Interviewer: The target is a murein L,D-transpeptidase catalytic domain family protein from Sphingorhabdus, possibly a single domain of it: MHKSRIRNHDLIALADFSKPSRDPRFYIVDLRNGSSAHYLVAHGKGSDPSHSGWVQNFSNVHGSEATSAGSYLVSDTYIGQYGESRRLIGLDPQNDQAEARAIVIHPAWYVNQSLIHDQGKIGRSQGCFAFAKNDINVILERVAPGCLLYADKV

The starting binder is this nanobody: EVQLVESGGGLVQAGDSLRLSCTASGRTSSIYLVAWFRQAPGKEREFVSVIEWGDGDTDYADSVRGRFSISADSAKNTVYLQMNSLKPEDTAVYYCAVTSLKDAFRPSVEETYDHWGQGTQVTVSS

Predicted complex (target, then binder):
């Protein structure tokens, strides 16, 4: 995949899956001034089958329910059964099945501070990048089409 | 079609515990969420708790958090609501509800759920 498709150079989104799900490990970095904001983000069930709260493996395989590492082009928005959601295009060999797997940015009920208080971790997605209901509007506003989203253990 | 049967309700005193059961039958393989709602006399039905079928993620209404615990026994197709430190305010008909929509993002909203049980009465005397 060709990274020249990235058209927004003012901002990058980073998901640092070296951190546990209870930590705000999704960063929106303003490249013009270096400021950043951070948010909770869920990883896929196939990346953490024991639900330890830690990513064990990445996978690009359809049906794995795993998070895929790599660079993503943030694409268009649609209204799905999750609510407002943002499509992602995998730009690297290790995530190039993202569109076929319907990997998107979406809100999720299982991402919130109450679950962290009750069980020390948030829930898991089916491979998507899932955010708290209270955060999703800011995520979708700032991580607009044409942005780079990078996911890995950083 | 999914059918749901609640059981375990009754009359108890404040401070007591009760365990409710919700047993699912029929087409149960597609169930995603199981929730408990309750309706006190003269009030609207309100969310109590939810569990994701199979994976065990849970959530609770603030009014019951720390006192109630939801769990599942998938071998028996049954979800339990353990209710501890019961108060007169917990008096209600308790309903079990399910949805198969895997993208259901509003578990506290009645419209999320497409199948409902008939309810079981819980009465907590002071």
């Amino acid at each position: 995949m060709h990274k020249s498709r990235i058209r927004n150079h003012d901002l990058i989104a980073l998901a640092d899956f070296s951190k546990p799900s209870r930590d705000p490990r999704f960063y929106i970095v303003d490249l013009r001034n270096g400021s950043s904001a951070h948010y909770l983000v869920a990883h896929g069930k196939g990346s953490d089958p024991s639900h330890s709260g830690w990513v064990q493996n990445f996978s690009n395989v359809h049906g794995s329910e795993a998070t895929s590492a790599g660079s993503y082009l943030v694409s268009d928005t649609y209204i799905g059964q999750y609510g407002e959601s943002r499509r992602l295009i995998g730009l690297d060999p290790q995530n190039d099945q993202a569109e076929a797997r319907a990997i998107v940015i979406h809100p999720a009920w299982y991402v919130n501070q109450s679950l962290i208080h009750d069980q020390g971790k948030i829930g898991r997605s089916q491979g998507c990048f899932a955010f708290a209901k209270n955060d999703i509007n800011v995520i979708l506003e700032r991580v607009a089409p044409g942005c780079l989203l990078y996911a890995d253990k950083v | 079609e999914v059918q749901l049967v609640e059981s375990g309700g009754g009359l108890v005193q404040a401070g007591d515990s009760l365990r409710l059961s919700c047993t699912a039958s029929g087409r149960t393989s597609s169930i995603y969420l199981v929730a408990w709602f309750r309706q006190a006399p003269g009030k609207e039905r309100e969310f109590v708790s939810v569990i994701e079928w199979g994976d065990g993620d849970t959530d609770y209404a603030d009014s019951v958090r720390g006192r109630f615990s939801i769990s599942a026994d998938s071998a028996k197709n049954t979800v339990y609501l353990q209710m501890n430190s019961l108060k007169p305010e917990d008096t209600a008909v308790y309903y079990c509800a399910v949805t198969s929509l895997k993208d259901a993002f509003r578990p506290s909203v009645e419209e999320t759920y497409d199948h409902w049980g008939q309810g079981t009465q819980v009465t907590v005397s002071s």

Where do they meet?

Designer: Mostly at target loops. Binder L33 in CDR1, E52 and D59 in CDR2, and P107 in CDR3 gather around target W109. Binder E52 and D55 form salt bridges with target K45, and D55 also with target R124. CDR3 meets target Q81 and Y82, while framework R65 pairs with target D118. Numbering is sequential along each chain, without an antibody scheme. Every structure and shift in binding here is computed, not measured.

Interviewer: The first step is D57M in CDR2, where the aspartate hydrogen-bonds to target Q119. Is this variant expected to bind worse?

Designer: No, it is predicted to bind better, and becomes the incumbent, the design to build on. Methionine nestles against target H51, W109, L115, I122 and G123, a largely nonpolar patch that probably suits it better than a charge. The binder's G56 backbone picks up target Q119, while D55 loses target K45.

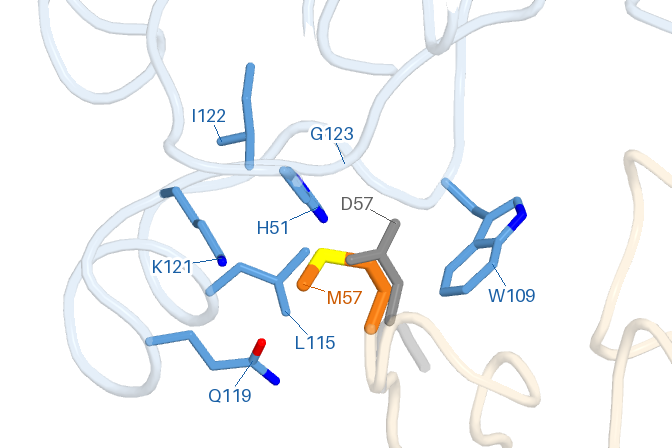
D57M near target H51, W109, L115 and I122, with the old side chain gray, the new one orange and target residues blue. Each close-up shows one of several predicted models, with close polar atoms joined by dashes; the description keeps to bonds found in a majority of the models.

Interviewer: Binder D55 pairs with target R124, D59 rests against target W109, and R106 has no steady partner. Is D55E+D59T+R106S likely to reinforce the interaction?

Designer: No, it is likely to undermine it severely. No reliable pose emerges, so contacts cannot tell us which change is responsible.

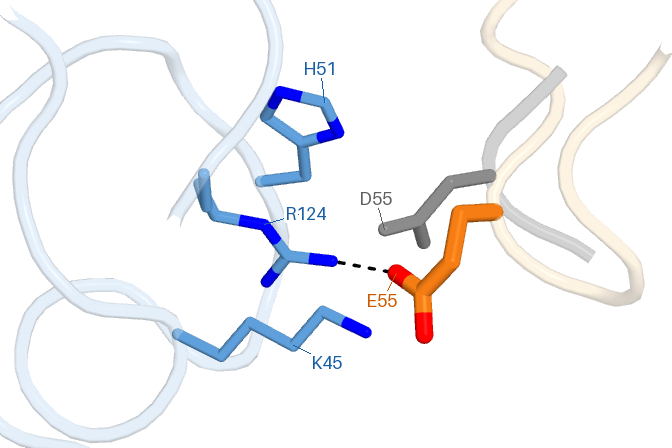
D55E beside target K45, H51 and R124.

Interviewer: Binder M57 occupies its patch, A104 grazes target W109, and F105 lies against target Q81 and Y82. How should M57D+A104I+F105L rank against the incumbent?

Designer: Far below it in predicted binding, with no dependable placement. Returning a charge to the methionine's patch is a plausible cause, though it is not isolated.

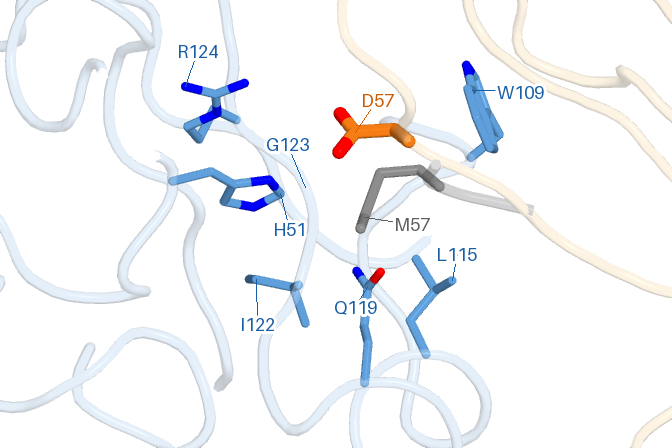
M57D among target H51, W109, L115 and I122.

Interviewer: D55R alone reverses the charge that pairs with target R124. Tell me whether it gains or loses predicted affinity.

Designer: It loses a great deal of predicted affinity, and its pose is uncertain. In this background, arginine probably sacrifices the salt bridge and faces positive target K45 and R124 without compensation.

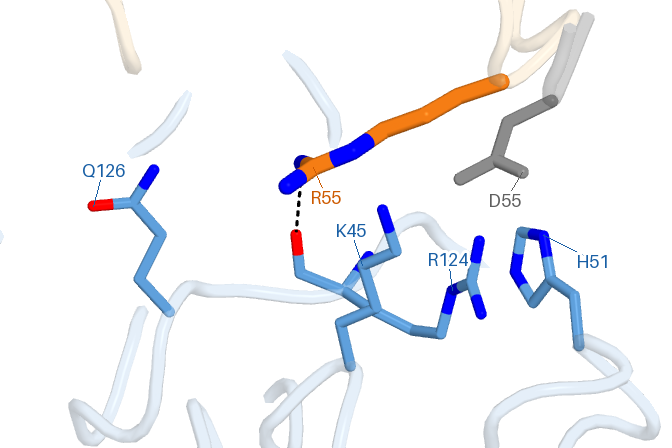
D55R near target K45, H51, R124 and Q126.

Interviewer: The binder's P107 leans on target W109. Is modelled binding better after P107W, or not?

Designer: Not better. It is predicted to be far worse, with no trustworthy pose. Tryptophan may be too bulky here, or CDR3 may need proline's rigidity.

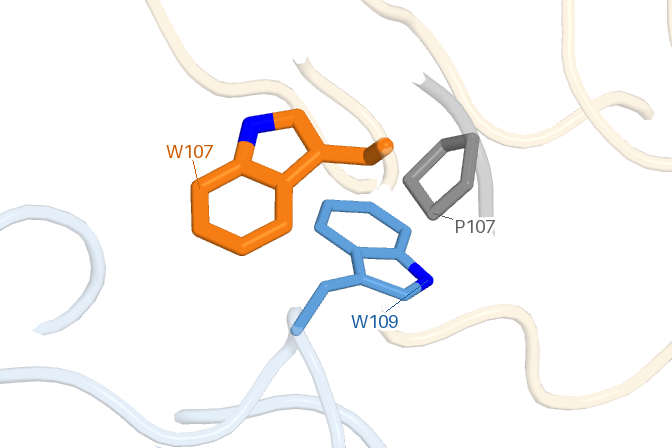
Binder P107W next to target W109.

Interviewer: Binder L33 touches target W109, D55 pairs with target R124, and R106 lacks a regular contact. Would L33F+D55A+R106L hurt how the binder sticks?

Designer: Yes, it's predicted to hurt badly. Crowding at target W109 or the missing salt bridge could contribute, but there is no settled pose to check.

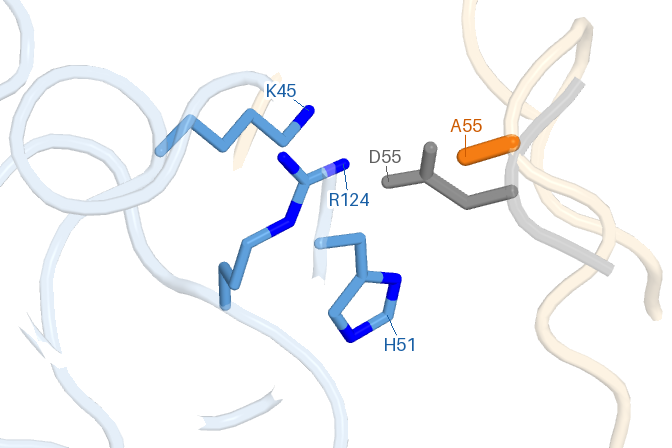
D55A with target K45, H51 and R124.

Interviewer: Binder T58 skims target W109, L115 and Q119, while F105 meets target Q81 and Y82. Is T58Y+F105L expected to bind worse?

Designer: No, better by prediction, so both changes enter the incumbent. Y58 lies against the target's helical L115 and D118, hydrogen-bonding to D118 and, through its backbone, to target N112. L105 keeps target Y82, and binder V50 replaces D59 against target W109. Tyrosine's longer reach may help, but the two changes cannot be separated.

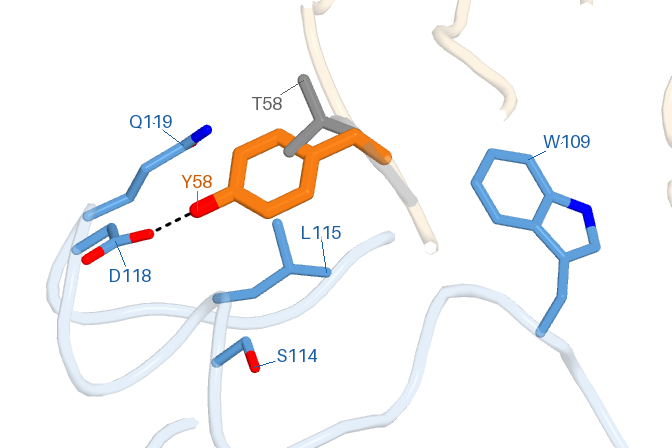
T58Y alongside target W109, L115, D118 and Q119.

Interviewer: Binder E52 pairs with target K45, M57 fills its patch, and Y58 holds target N112, L115 and D118. Is E52G+M57D+Y58T likely to reinforce the interaction?

Designer: No, it is likely to weaken it greatly, and no convincing pose appears. Stripping three contacting side chains from CDR2 together probably leaves too little support.

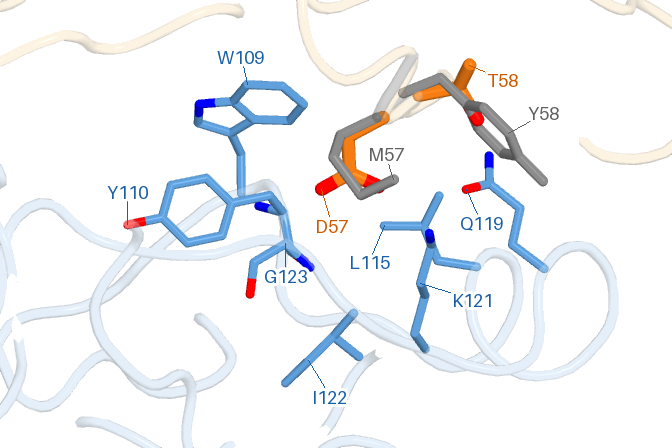
M57D+Y58T laid onto the earlier design's pose, near target W109, L115, Q119 and I122.

Interviewer: E52L+Y58E+D103E replaces the same E52 and Y58, plus CDR3's D103, which touches target Y82 and Q126. How should it rank?

Designer: Far below the incumbent in predicted binding. E103 gains hydrogen bonds to target H106, Y110 and the Q126 backbone. However, L52 trades a salt bridge for contact with target W109, and E58 only brushes the surface. The CDR2 losses may outweigh the new bonds.

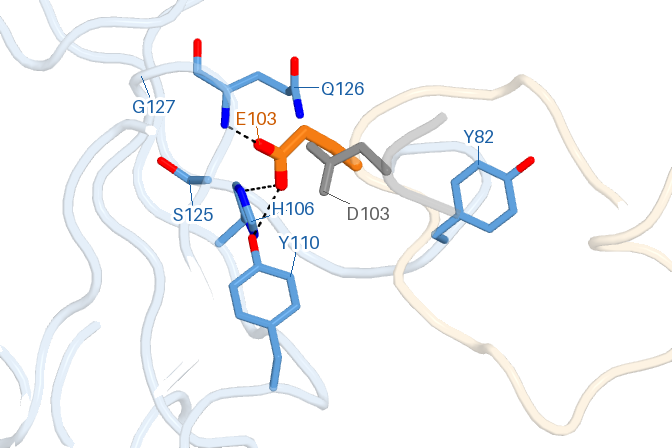
D103E amid target Y82, H106, Y110 and Q126.

Interviewer: Binder V50 touches target W109, D103 touches target Y82 and Q126, and L105 also meets that Y82. Does V50K+D103G+L105N gain or lose predicted affinity?

Designer: It loses heavily in the prediction. None of the new residues holds a steady contact, the binder shifts, and CDR2 loses contacts with target H51, L115 and Q119. Polar replacements for valine and leucine probably suit these aromatic surfaces poorly, and glycine offers no side chain.

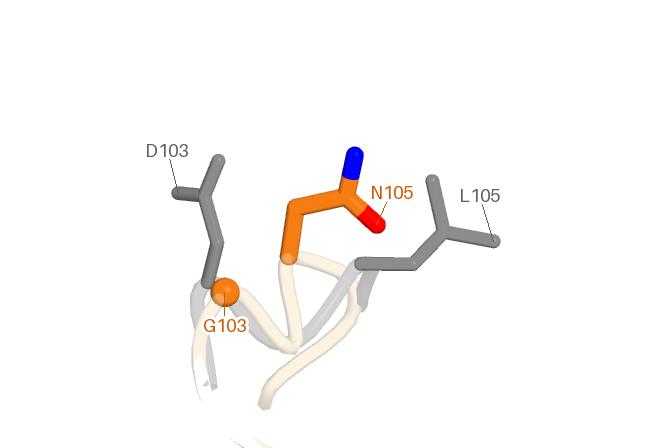
L105N+D103G, with the old binder laid onto the new pose.

Interviewer: Binder D55 now bonds with target H51 and R124, K102 grazes target E65 and Q126, and A104 grazes target W109. Is modelled binding better after D55R+K102F+A104V, or not?

Designer: Better, yes, in the prediction, and all three are carried forward. R55 forms a salt bridge with target E65 and backbone hydrogen bonds with target R124, despite lying against the target's positive K45. F102 rests on target Q126, its backbone bonding to target Q81, while V104 still only grazes target W109. Binder Y32 gains a hydrogen bond to that tryptophan, and E52 loses its salt bridge. Since D55R alone fares badly in the earlier background, its value seems to depend on the surrounding sequence.

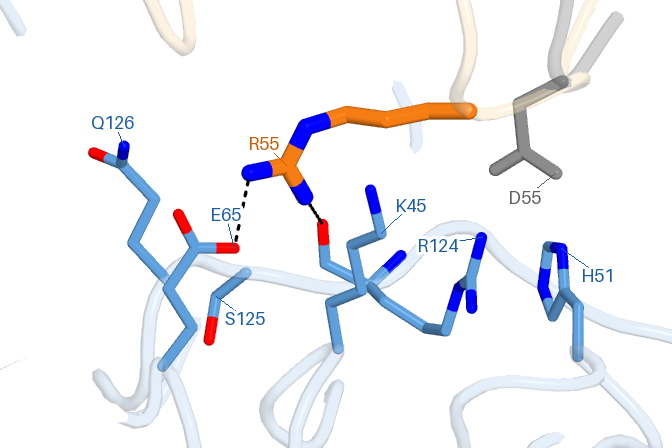
D55R among target K45, E65, R124 and S125.

Interviewer: Binder G54 lightly meets target K45, D103 contacts target Y82, H106 and Y110, and R106 skims target K133. Would G54D+D103S+R106Y hurt how it sticks?

Designer: No, it is predicted to help a lot, actually, making this the incumbent. D54 forms a salt bridge with target K45, S103 fits against target Q81 and Y82, and Y106 lies along target K133, which also bonds to the binder's L105 backbone. Plausibly both lysines get more suitable partners, one gaining an acid and the other a ring in place of a like charge.

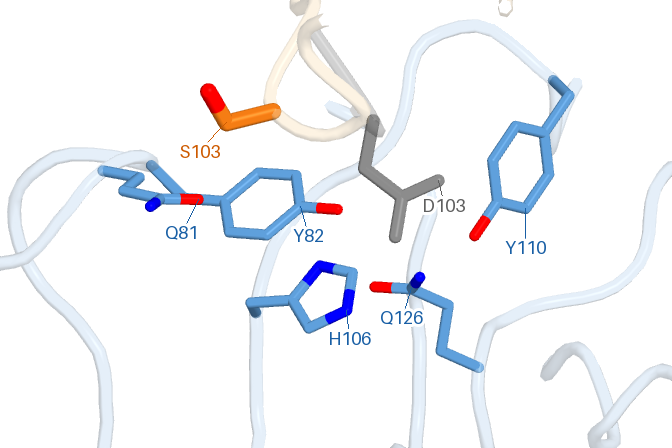
D103S near target Q81, Y82, H106 and Y110.

Interviewer: Binder F102 rests on target Q126, S103 on target Q81 and Y82, and Y106 on target K133. Is F102M+S103V+Y106R expected to bind worse?

Designer: Yes, far worse by prediction. M102 and V103 keep those partners, but R106 hardly reaches target K133. The salt bridges of binder D54 and R55 also disappear, suggesting that CDR3 changes can unsettle CDR2.

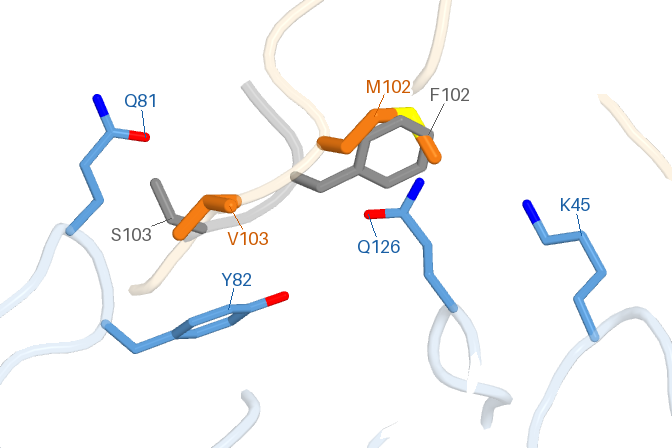
F102M+S103V with target K45, Q81, Y82 and Q126.

Interviewer: Binder E52 now sits against target W109. Is E52N likely to reinforce the interaction?

Designer: No, it is likely to undermine it sharply. Asparagine only brushes the tryptophan, the pose moves, and the binder loses the Y32 hydrogen bond and the D54 and R55 salt bridges. Glutamate's length or charge may position CDR2 even without a salt bridge of its own.

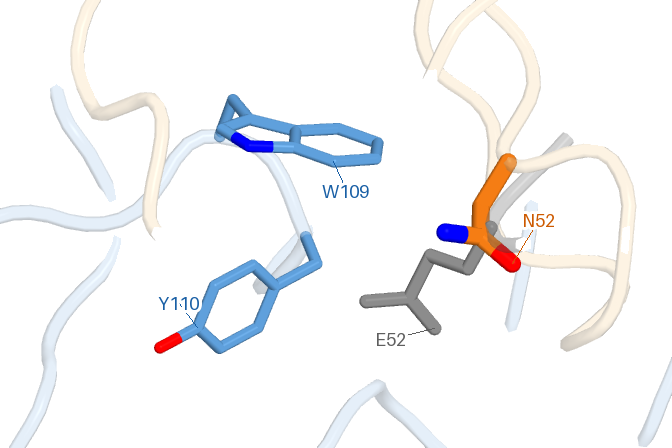
E52N beside target W109 and Y110.

Interviewer: Binder F102 contacts target Q126, while binder V104 and P107 touch target W109. Where should F102L+V104I+P107G rank?

Designer: Far below the incumbent in computed binding, without a credible pose. Glycine may loosen a loop that proline holds in shape, though the other changes could contribute.

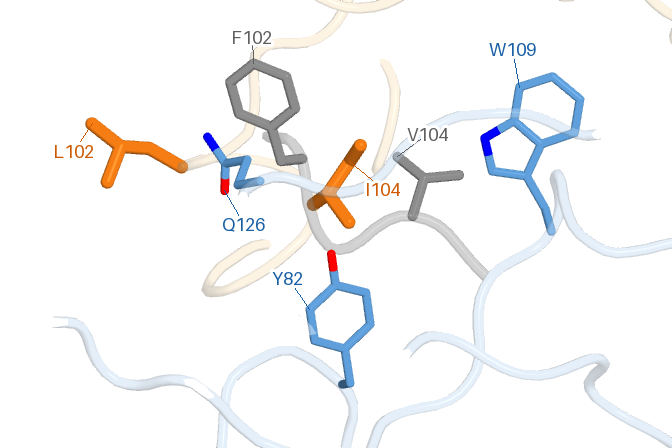
F102L+V104I laid onto the earlier design's pose, near target Y82, W109 and Q126.

Interviewer: Binder L33 touches target W109, G56 grazes target Q119, and Y58 now rests against that glutamine with a backbone hydrogen bond. Tell me whether L33D+G56D+Y58V gains or loses predicted affinity.

Designer: Predicted affinity drops steeply. D33 hydrogen-bonds to target W109 and D56 to target H51, but V58 keeps only the backbone bond, and binder Y32 and R55 lose hydrogen bonds. The new bonds may not repay the cost of removing water from two carboxylates.

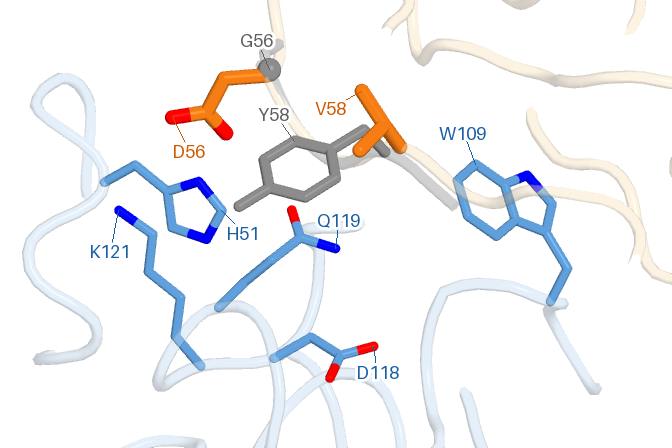
Y58V+G56D near target H51, W109, D118 and Q119.

Interviewer: Binder M57 contacts target H51, L115, Q119, I122 and G123, and F102 contacts target Q126. Is modelled binding better after M57D+F102W, or not?

Designer: No, it is predicted to be much worse, and the placement is unresolved. That fits the first step's preference for methionine, although tryptophan's effect is unknown.

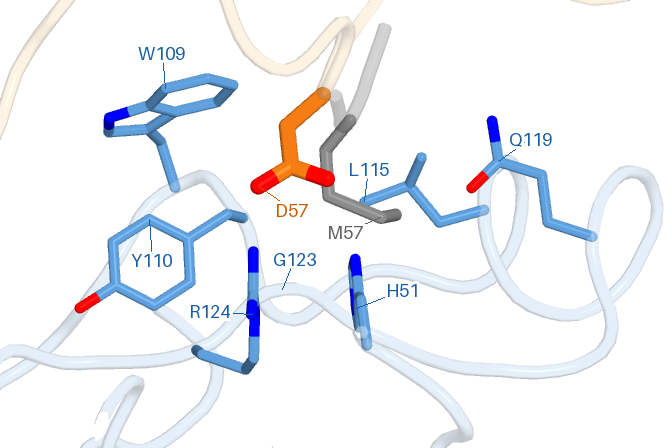
M57D surrounded by target H51, W109, L115 and Q119.

Interviewer: Binder G56 skims target Q119, M57 occupies the same patch, and Y106 lies along target K133. Would G56P+M57I+Y106H hurt how it sticks?

Designer: Yes, it's predicted to hurt greatly. P56 makes only glancing contact, I57 still occupies the patch, and the new histidine hydrogen-bonds to target K133. Yet binder E52 loses target W109, and D54 and R55 lose contacts with target K45. Proline and branched isoleucine may distort CDR2.

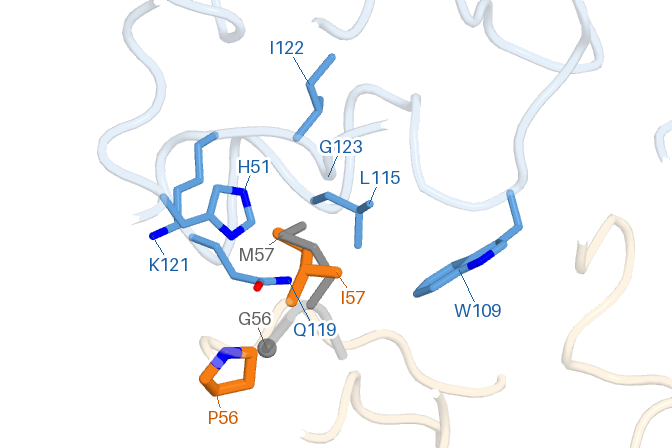
M57I+G56P near target H51, W109, Q119 and I122.

Interviewer: Which design comes out best overall?

Designer: The incumbent from step twelve, G54D+D55R+D57M+T58Y+K102F+D103S+A104V+F105L+R106Y. It is predicted to bind far better than the start, with a confidently modelled interface. Its sequence is: EVQLVESGGGLVQAGDSLRLSCTASGRTSSIYLVAWFRQAPGKEREFVSVIEWDRGMYDYADSVRGRFSISADSAKNTVYLQMNSLKPEDTAVYYCAVTSLFSVLYPSVEETYDHWGQGTQVTVSS

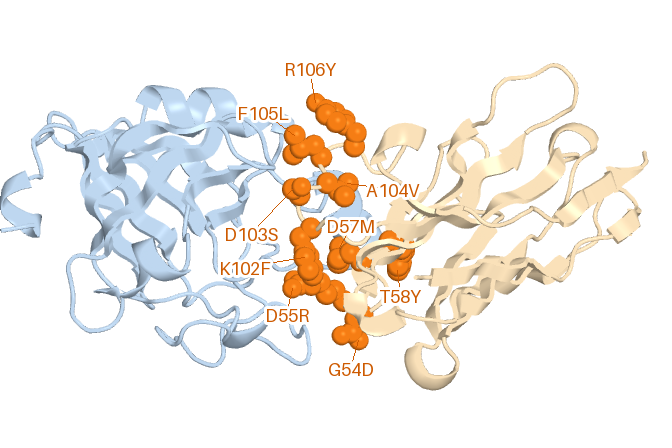
The whole final complex, with the target pale blue, the binder pale orange and side chains that differ from the start as orange spheres.

Interviewer: What does this target want from a binder?

Designer: The predictions favor surrounding target W109 with binder L33, E52, V104 and P107, plus a hydrogen bond from Y32, and placing a flexible nonpolar side chain at 57 against target L115 and I122. Methionine at 57, glutamate at 52 and proline at 107 have the clearest support, each from a single change.

Evidence from combined changes favors an acid at 54 for target K45, arginine at 55 where it can reach target E65, and aromatic rings at 58, 102 and 106 against target Q119, Q126 and K133 respectively. It also favors a small polar residue at 103 beside target Y82, and leucine at 105 against target P107 and K133.

The predictions argue against aspartate at 57, asparagine at 52, tryptophan at 107, and arginine at 55 without a supporting context. They also discourage trading nonpolar contact for extra hydrogen bonds, or accepting a local gain that breaks CDR2's salt bridges.